The target is subunit 6 of the cytochrome b-c1 complex, a small component of the mitochondrial respiratory chain.

Target sequence: MAGEEPVDVMPQIREECKPKCADSFQKYEACVQRVAAKGVGACDGQYFDFLHCIDKCSVPKIFKHLK

The binder is an antibody Fv, and its starting sequence is: VH: EVQLEESGGGLVTPGGSLRLSCAASGYTFSTYNMSWVRQTPEKRLEWVAFIDYAGRYKSYPDTVKGRFTISRDDAKNTLYLQMSSLQSEDTAMYYCTRNLLRGFDYWGRGTTLTVSS VL: QAVVTQESALTTSPGETVTLTCRSSTGAVTDDNFANWVQEKPDHLFTGLIGATSERMAGVPVRFSGSLIGGKAALTITGAQTEDEAIYFCALQIGRGWVFGGGTKLTVL

This is the structural model for those sequences.
């Protein structure tokens, strides 16, 4: 690969990675439900964990697209 | 060609406020995470703000938390940094940068903030 | 507070292989730190080189490579060129933020 700016494949890759990150996303959704029921709290940490999982899954997929 | 252009820097007295802007072009702005990074007069790089592509998650180091707010306007391809309660330690060159896999692949040329009495 | 440490200066010659390292005070650097490398040239020209430990950014010459060696992140320049004279920063994801190293000044003589 000549090192050109890659085609924007990030939305596709994120969708491909969502199933592998279902557990972290479920923990985020559970947090959202608890906050709604109690009226207090935040779910930033759970959302970060989901994003971290997505980014980790994305590494090998970006490498394949840049070939 | 990816381009990032910061603006809005200047001279402020301690306790003042300022908003930085970053105009983005040459890529699909709305699908990328973005950060602000500053270089101090001592030439150290410090990360100061992060916003994800959806604008749902924002984070800051403790040194600026509560004083700085990152935001994005995807319709205008513009990233912002609202700064308040500025201190002399905030004096730096401020860079807009694009995140790719939690790295910093494209950088602007920076805008200078000087906080001095 | 986490500290990320780099060599303050290194000298090499055109055609030589040089390796820069990036150590974390919190422990061994792993792929979970998403180590990344940034080049600074005069005047304040910053360019991302490597992300996610070893992923070369678009347009970066193949002589630049990233790895983990002995619990540190490493940037290797295989066949250094005079235009590679620059300051190189590493950054690590630690917690929910990033910590930059102090930078390595690379001189190519």
């Amino acid at each position: 690969m000549a090192g050109e700016e890659p085609v924007d494949v990030m939305p596709q890759i994120r969708e491909e990675c969502k199933p592998k990150c279902a557990d972290s996303f479920q923990k985020y959704e559970a947090c959202v439900q608890r906050v709604a029921a109690k009226g207090v709290g935040a779910c930033d940490g759970q959302y970060f964990d989901f994003l971290h999982c997505i980014d980790k899954c994305s590494v090998p997929k970006i490498f394949k697209h840049l070939k | 060609e990816v381009q990032l252009e910061e603006s809005g820097g200047g001279l402020v007295t301690p306790g003042g406020s300022l908003r930085l802007s970053c105009a983005a072009s040459g890529y699909t702005f709305s699908t990328y995470n973005m950060s602000w990074v500053r270089q101090t007069p001592e030439k150290r790089l410090e990360w100061v703000a992060f916003i994800d592509y959806a604008g749902r998650y924002k984070s800051y180091p403790d040194t600026v938390k509560g004083r700085f707010t990152i935001s994005r306007d995807d319709a205008k391809n513009t990233l912002y940094l609202q700064m308040s309660s500025l201190q002399s330690e905030d004096t730096a060159m401020y860079y807009c940068t694009r995140n790719l896999l939690r790295g910093f692949d494209y950088w602007g040329r920076g805008t200078t903030l000087t906080v001095s009495s | 507070q986490a500290v990320v440490t780099q060599e303050s200066a290194l000298t090499t010659s055109p055609g030589e292989t040089v390796t820069l390292t990036c150590r974390s005070s919190t422990g061994a650097v792993t792929d979970d730190n998403f180590a990344n490398w940034v080049q600074e040239k005069p005047d304040h020209l910053f360019t991302g080189l490597i992300g996610a430990t070893s992923e070369r950014m678009a347009g970066v010459p193949v002589r630049f490579s990233g790895s983990l060696i002995g619990g540190k992140a490493a940037l290797t320049i295989t066949g250094a060129q005079t235009e590679d004279e620059a300051i190189y920063f590493c950054a690590l994801q630690i917690g929910r933020g990033w910590v930059f190293g102090g930078g390595t000044k690379l001189t190519v003589l």

The site is mostly helical. One stretch supplies Asp8, in a loop, along with Met10, Pro11 and Arg14. Another runs from Asp44 through Tyr47, Phe48 and Leu51, past the polar His52, Asp55 and Lys56, to Val59, Ile62 and Phe63. Binder residues carry H: or L: for the heavy or light chain, target residues have no prefix, and numbering is sequential along each chain. Every structure and every effect on binding here is computed, not measured.

The first mutant combines H:tyrosine 57 to lysine, H:tyrosine 106 to asparagine and L:glutamine 93 to tyrosine, and is a predicted setback. H:Tyr57 lies against Asp44, Tyr47, Phe48 and Leu51, whereas H:Tyr106 has no stable contact and L:Gln93 only grazes Phe48. The mutant cannot be placed reliably, but a charge may suit that largely hydrophobic patch poorly.

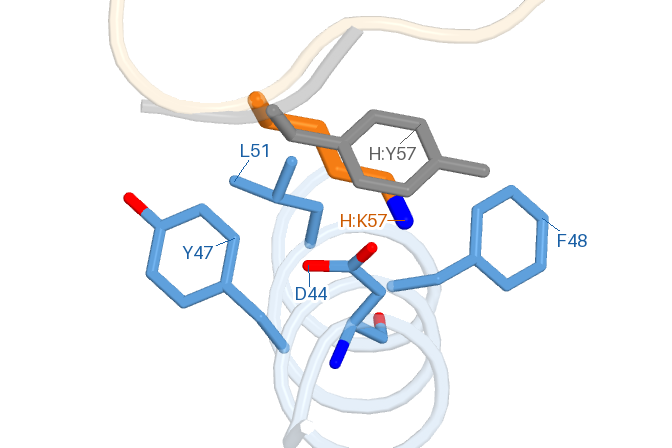
H:tyrosine 57 to lysine, overlaid on the earlier pose beside Asp44, Tyr47, Phe48 and Leu51, with the old side chain gray, the new one orange and the target blue. The close-ups each come from a single predicted structure, whose polar contacts are dashed; some don't hold up in repeat predictions, and the text doesn't count them.

Together, H:asparagine 33 to histidine, H:tyrosine 53 to leucine and H:leucine 101 to phenylalanine reduce predicted binding. The original residues respectively brush Arg14, rest against it, and cover Val59 and Ile62. With the new pose uncertain, no single mutation can be blamed.

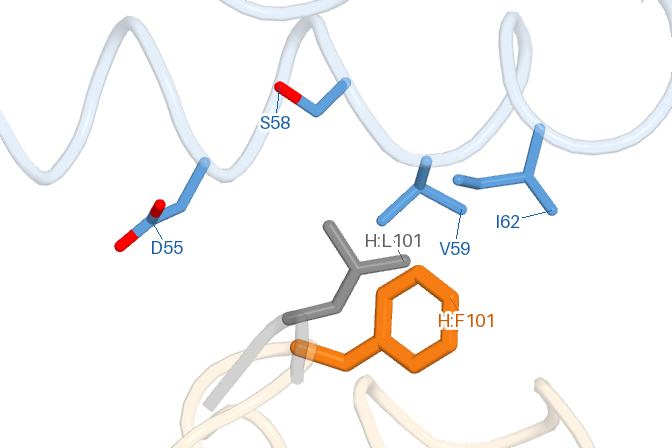
H:leucine 101 to phenylalanine, with Asp55, Ser58, Val59 and Ile62.

For H:arginine 56 to isoleucine, predicted affinity stays level. Both side chains lean on Tyr47, suggesting that this contact needs no charge. The starting sequence remains the working design.

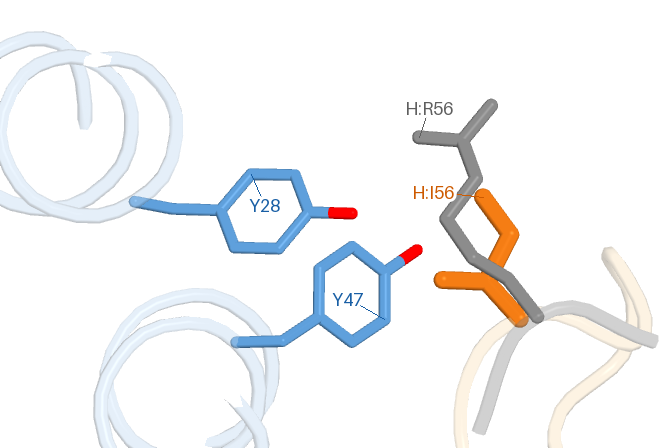
H:arginine 56 to isoleucine, with Tyr28 and Tyr47.

With H:threonine 31 to aspartate, L:threonine 30 to lysine and L:arginine 96 to proline, the binder is expected to hold more loosely. H:Thr31 hydrogen-bonds to Asp8, touches Pro11 and makes a backbone hydrogen bond with Arg14. L:Arg96 meets Gly45 and Phe48, and L:Thr30 has no lasting partner. No dependable pose emerges to show what changes.

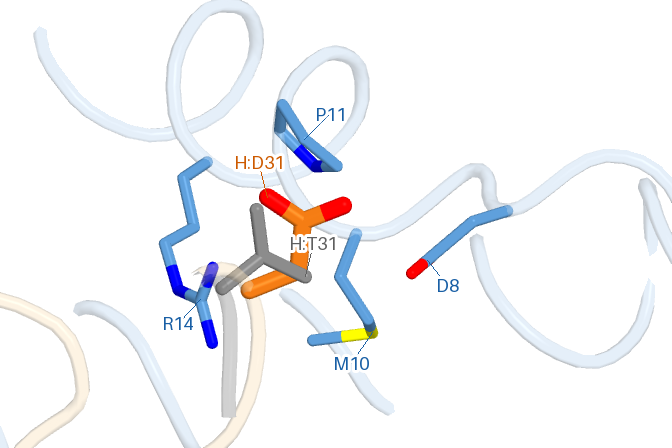
H:threonine 31 to aspartate, with Asp8, Met10, Pro11 and Arg14.

The mutant carrying H:threonine 31 to glutamate, H:tyrosine 57 to glutamate and L:glutamine 93 to aspartate comes out as a computed setback. Its placement is also uncertain. Trading the H:57 ring for an acid near Asp44 and Phe48 is one plausible cost.

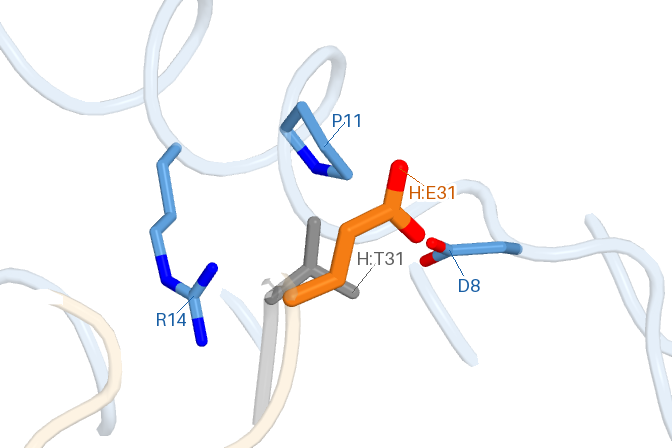
H:threonine 31 to glutamate, overlaid on the earlier pose beside Asp8, Pro11 and Arg14.

Combining H:arginine 56 to isoleucine, H:tyrosine 57 to phenylalanine and L:methionine 57 to leucine improves predicted binding. H:Ile56 stays on Tyr47, H:Phe57 keeps the tyrosine's partners, and L:57 has no firm contact before or after. Elsewhere, H:Thr28 gains a hydrogen bond to Asp8. The isoleucine was neutral alone, and the contacts do not pinpoint the gain. This becomes the working design.

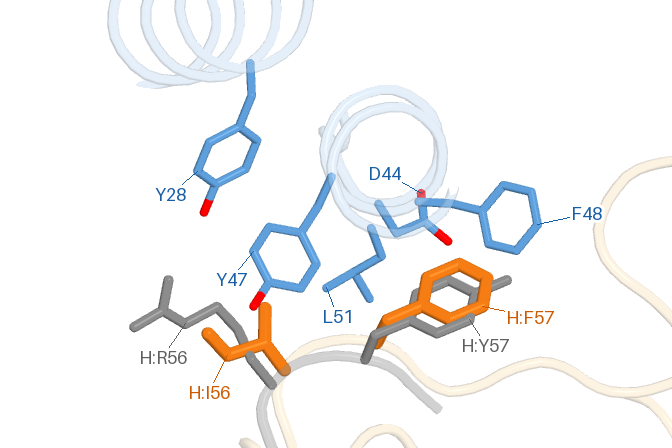
H:tyrosine 57 to phenylalanine and H:arginine 56 to isoleucine, with Tyr28, Asp44, Tyr47, Phe48 and Leu51.

For H:asparagine 33 to histidine, predicted affinity rises sharply. In the working design the asparagine only skims Asp55, while histidine hydrogen-bonds to it and sits against Leu51. Its ring seems to offer both a polar group for the acid and a flat face for the leucine. H:Thr31 also gains Met10 and H:Leu101 gains Asp55, though H:Arg102 leaves Phe48. Here a lone mutation earns the credit, despite its presence in an earlier losing combination, and it is carried forward.

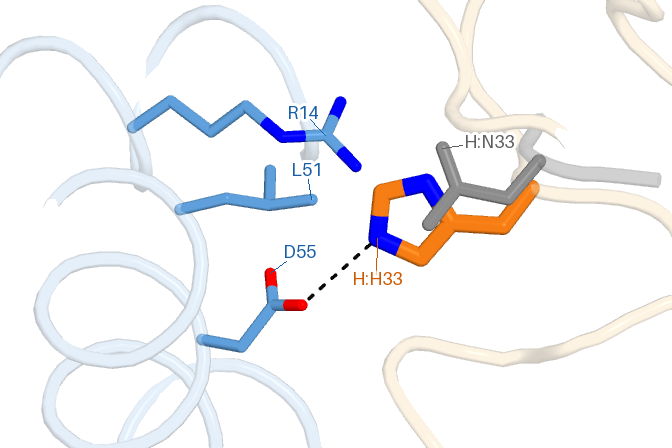
H:asparagine 33 to histidine, with Arg14, Leu51 and Asp55.

Given H:threonine 31 to aspartate, H:arginine 102 to glutamine and H:glycine 103 to isoleucine, the binder is modelled to grip more tightly. H:Ile103 reaches Phe63, where glycine offered nothing, and H:Gln102 replaces a salt bridge to Asp55 with a hydrogen bond. H:Asp31 keeps the backbone bond to Arg14 but brings like charge near Asp8. H:Leu100 gains Ile62, L:Phe34 gains Val59 and L:Asp32 makes a backbone bond with His52, while H:Asp52 loses Leu51. Added hydrophobic coverage may outweigh the repulsion, though no mutation is isolated. All three enter the working design.

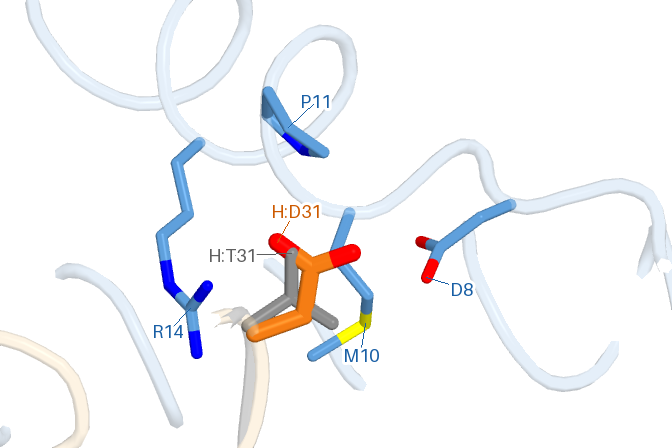
H:threonine 31 to aspartate, with Asp8, Met10, Pro11 and Arg14.

The set H:aspartate 31 to tyrosine, H:glutamine 102 to threonine and L:leucine 57 to phenylalanine is a large predicted setback. H:Tyr31 spreads onto Val7 and Pro11, and L:Phe57 touches Phe63 as the leucine does by now. However, the shorter H:Thr102 meets Asp55 without a hydrogen bond, L:Gln93 loses its bond to His52, and L:Glu55 leaves Val59. Extra surface apparently does not repay these losses.

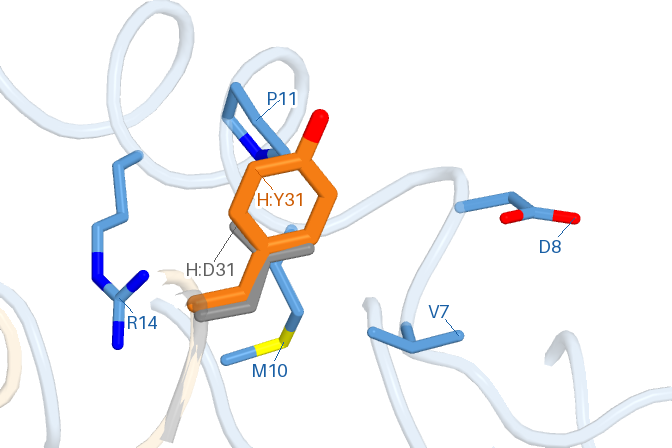
H:aspartate 31 to tyrosine, with Val7, Asp8, Met10, Pro11 and Arg14.

Changing L:glutamine 93 to leucine does essentially nothing to predicted binding. A hydrogen bond to His52 gives way to nonpolar contact with Phe48. Meanwhile L:Arg96 bonds to Asp49 and the Gly45 backbone, and H:Asp52 regains Leu51. The exchange looks even, and the working design stays.

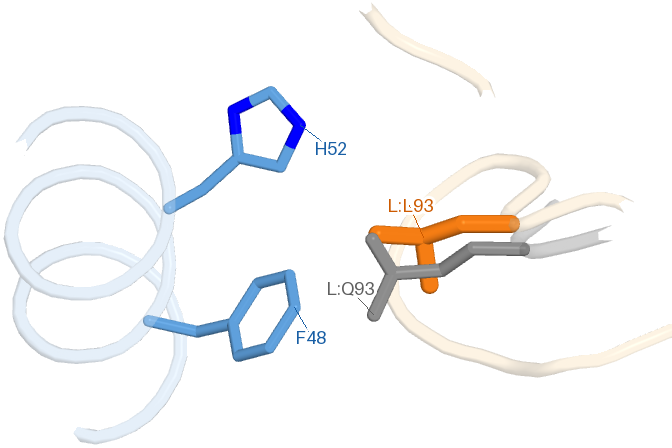
L:glutamine 93 to leucine, with Phe48 and His52.

For H:glycine 55 to serine, L:glutamine 93 to leucine and L:glycine 97 to proline, computed affinity holds steady. The leucine makes the same trade, and H:Gln102 picks up Phe48. Neither glycine nor its replacement engages the target, which may explain the tolerance.

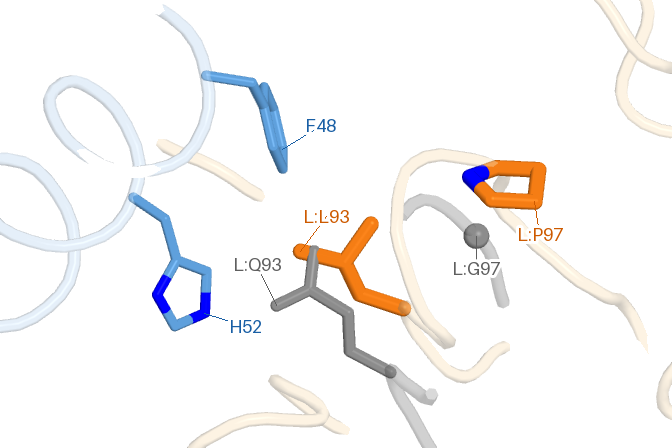
L:glutamine 93 to leucine and L:glycine 97 to proline, with Phe48 and His52.

With H:glycine 26 to valine, H:phenylalanine 57 to tyrosine and L:aspartate 32 to isoleucine, the binder is expected to bind as before. H:26 stays out of contact, and either H:57 ring covers Asp44, Tyr47 and Phe48. L:Ile32 keeps the backbone bond to His52 and touches Lys56 without the former salt bridge. L:Arg96 pairs with Asp49, perhaps compensating, while H:Asp52 loses its packing against Tyr47.

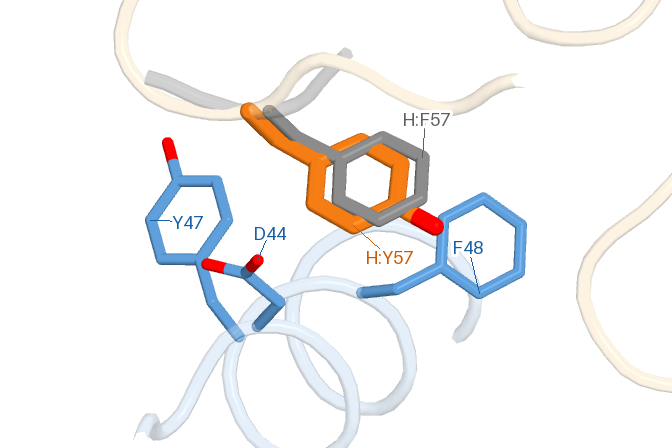
H:phenylalanine 57 to tyrosine, with Asp44, Tyr47 and Phe48.

The combination of H:aspartate 31 to threonine, H:histidine 33 to asparagine and H:glutamine 102 to glycine is a severe computed setback. H:Thr31 shifts from Asp8 and Met10 to Val7 and Pro11. H:Asn33 gives up Leu51, and both it and H:Gly102 merely graze Asp55. Losing their hydrogen bonds to this acid is the likeliest cause, consistent with the earlier gain from histidine.

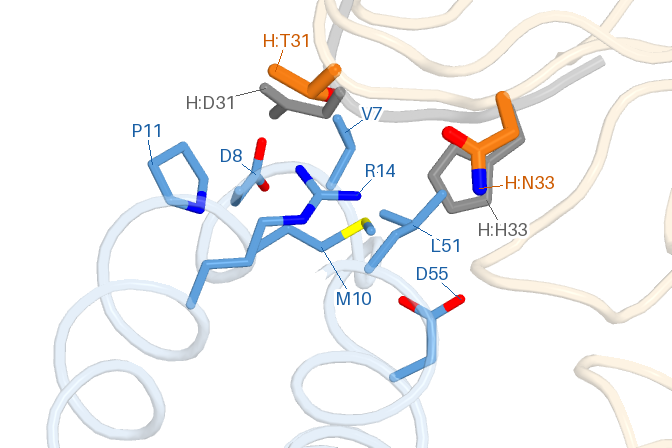
H:aspartate 31 to threonine and H:histidine 33 to asparagine, with Val7, Asp8, Met10, Pro11, Arg14, Leu51 and Asp55.

Making H:aspartate 31 to threonine, L:phenylalanine 34 to tryptophan and L:arginine 96 to proline leaves predicted binding about the same. Threonine removes the like charge near Asp8 and retains the Arg14 bond, so it probably did not drive the previous loss. L:Trp34 still covers Asp55, Lys56 and Val59, and it hydrogen-bonds to His52 as L:Asp32 stops doing so. L:Pro96 stays on Phe48.

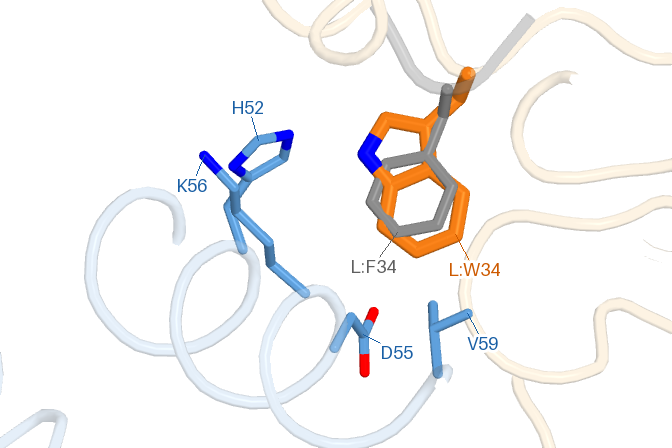
L:phenylalanine 34 to tryptophan, with His52, Asp55, Lys56 and Val59.

For L:arginine 96 to proline alone, modelled affinity is unchanged. Either residue rests on Phe48, so the positive charge appears dispensable.

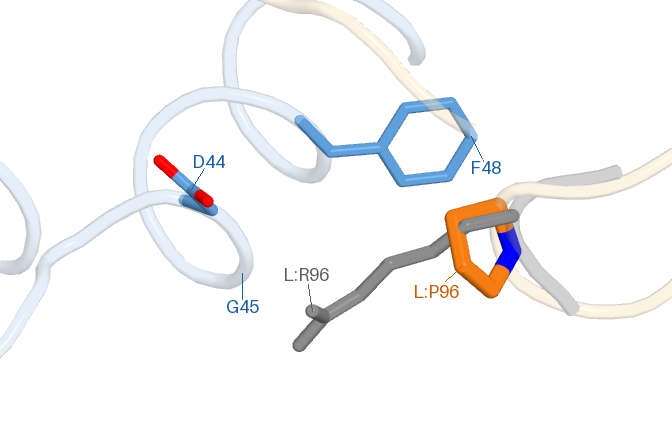
L:arginine 96 to proline, with Asp44, Gly45 and Phe48.

With H:aspartate 31 to serine, H:histidine 33 to arginine and H:glycine 55 to serine, the binder is predicted to attach more loosely. H:Arg33 forms a salt bridge with Asp55 but abandons Leu51. H:Ser31 touches only Val7, losing the Arg14 bond, and H:Ser55 remains clear of the target. H:Asp52 loses Tyr47, and Met10 passes from H:Leu100 to H:Leu101. New bonds from H:Tyr53 to Arg14 and L:Arg96 to Asp49 do not rescue it, hinting that fit matters more here than charge pairing.

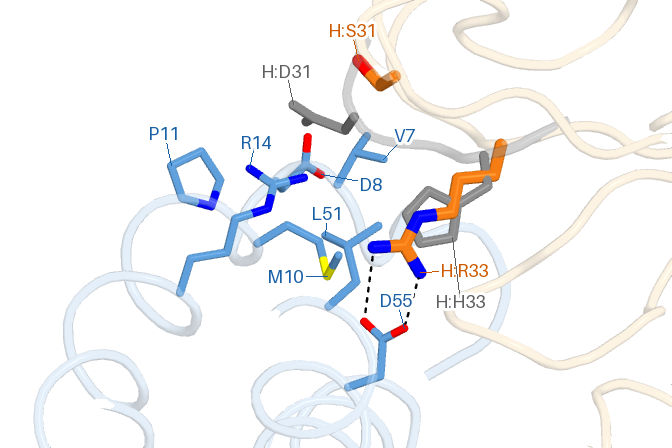
H:aspartate 31 to serine and H:histidine 33 to arginine, with Val7, Asp8, Met10, Pro11, Arg14, Leu51 and Asp55.

The best design overall is the working design, which differs from the start by H:Asp31, H:His33, H:Ile56, H:Phe57, H:Gln102, H:Ile103 and L:Leu57. It is predicted to bind far better, with a confidently modelled interface.

Final sequence: VH: EVQLEESGGGLVTPGGSLRLSCAASGYTFSDYHMSWVRQTPEKRLEWVAFIDYAGIFKSYPDTVKGRFTISRDDAKNTLYLQMSSLQSEDTAMYYCTRNLLQIFDYWGRGTTLTVSS VL: QAVVTQESALTTSPGETVTLTCRSSTGAVTDDNFANWVQEKPDHLFTGLIGATSERLAGVPVRFSGSLIGGKAALTITGAQTEDEAIYFCALQIGRGWVFGGGTKLTVL

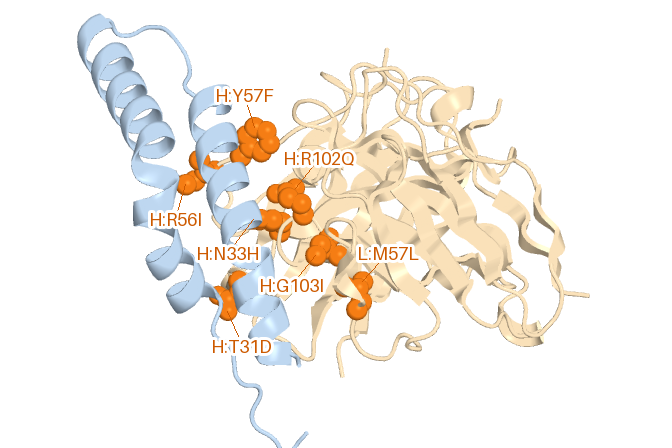
The final complex, with the target pale blue, the binder pale orange and the changed side chains as orange spheres.

Above all, the predictions favor histidine at H:33, spanning Leu51 and Asp55, with a hydrogen-bond partner for Asp55, such as glutamine, at H:102. They favor an aromatic ring at H:57 against Tyr47 and Phe48, and hydrophobic side chains at H:100, H:101 and H:103 over Val59, Ile62 and Phe63. The better designs also keep an aromatic at L:34 beside Lys56 and Val59, and aspartate or threonine at H:31, with its backbone bond to Arg14. H:56, L:93 and L:96 accept nonpolar replacements without clear benefit. The predictions argue against returning H:33 to asparagine and, less firmly because these mutations came in groups, against arginine there, a charge at H:57 or a shorter side chain at H:102.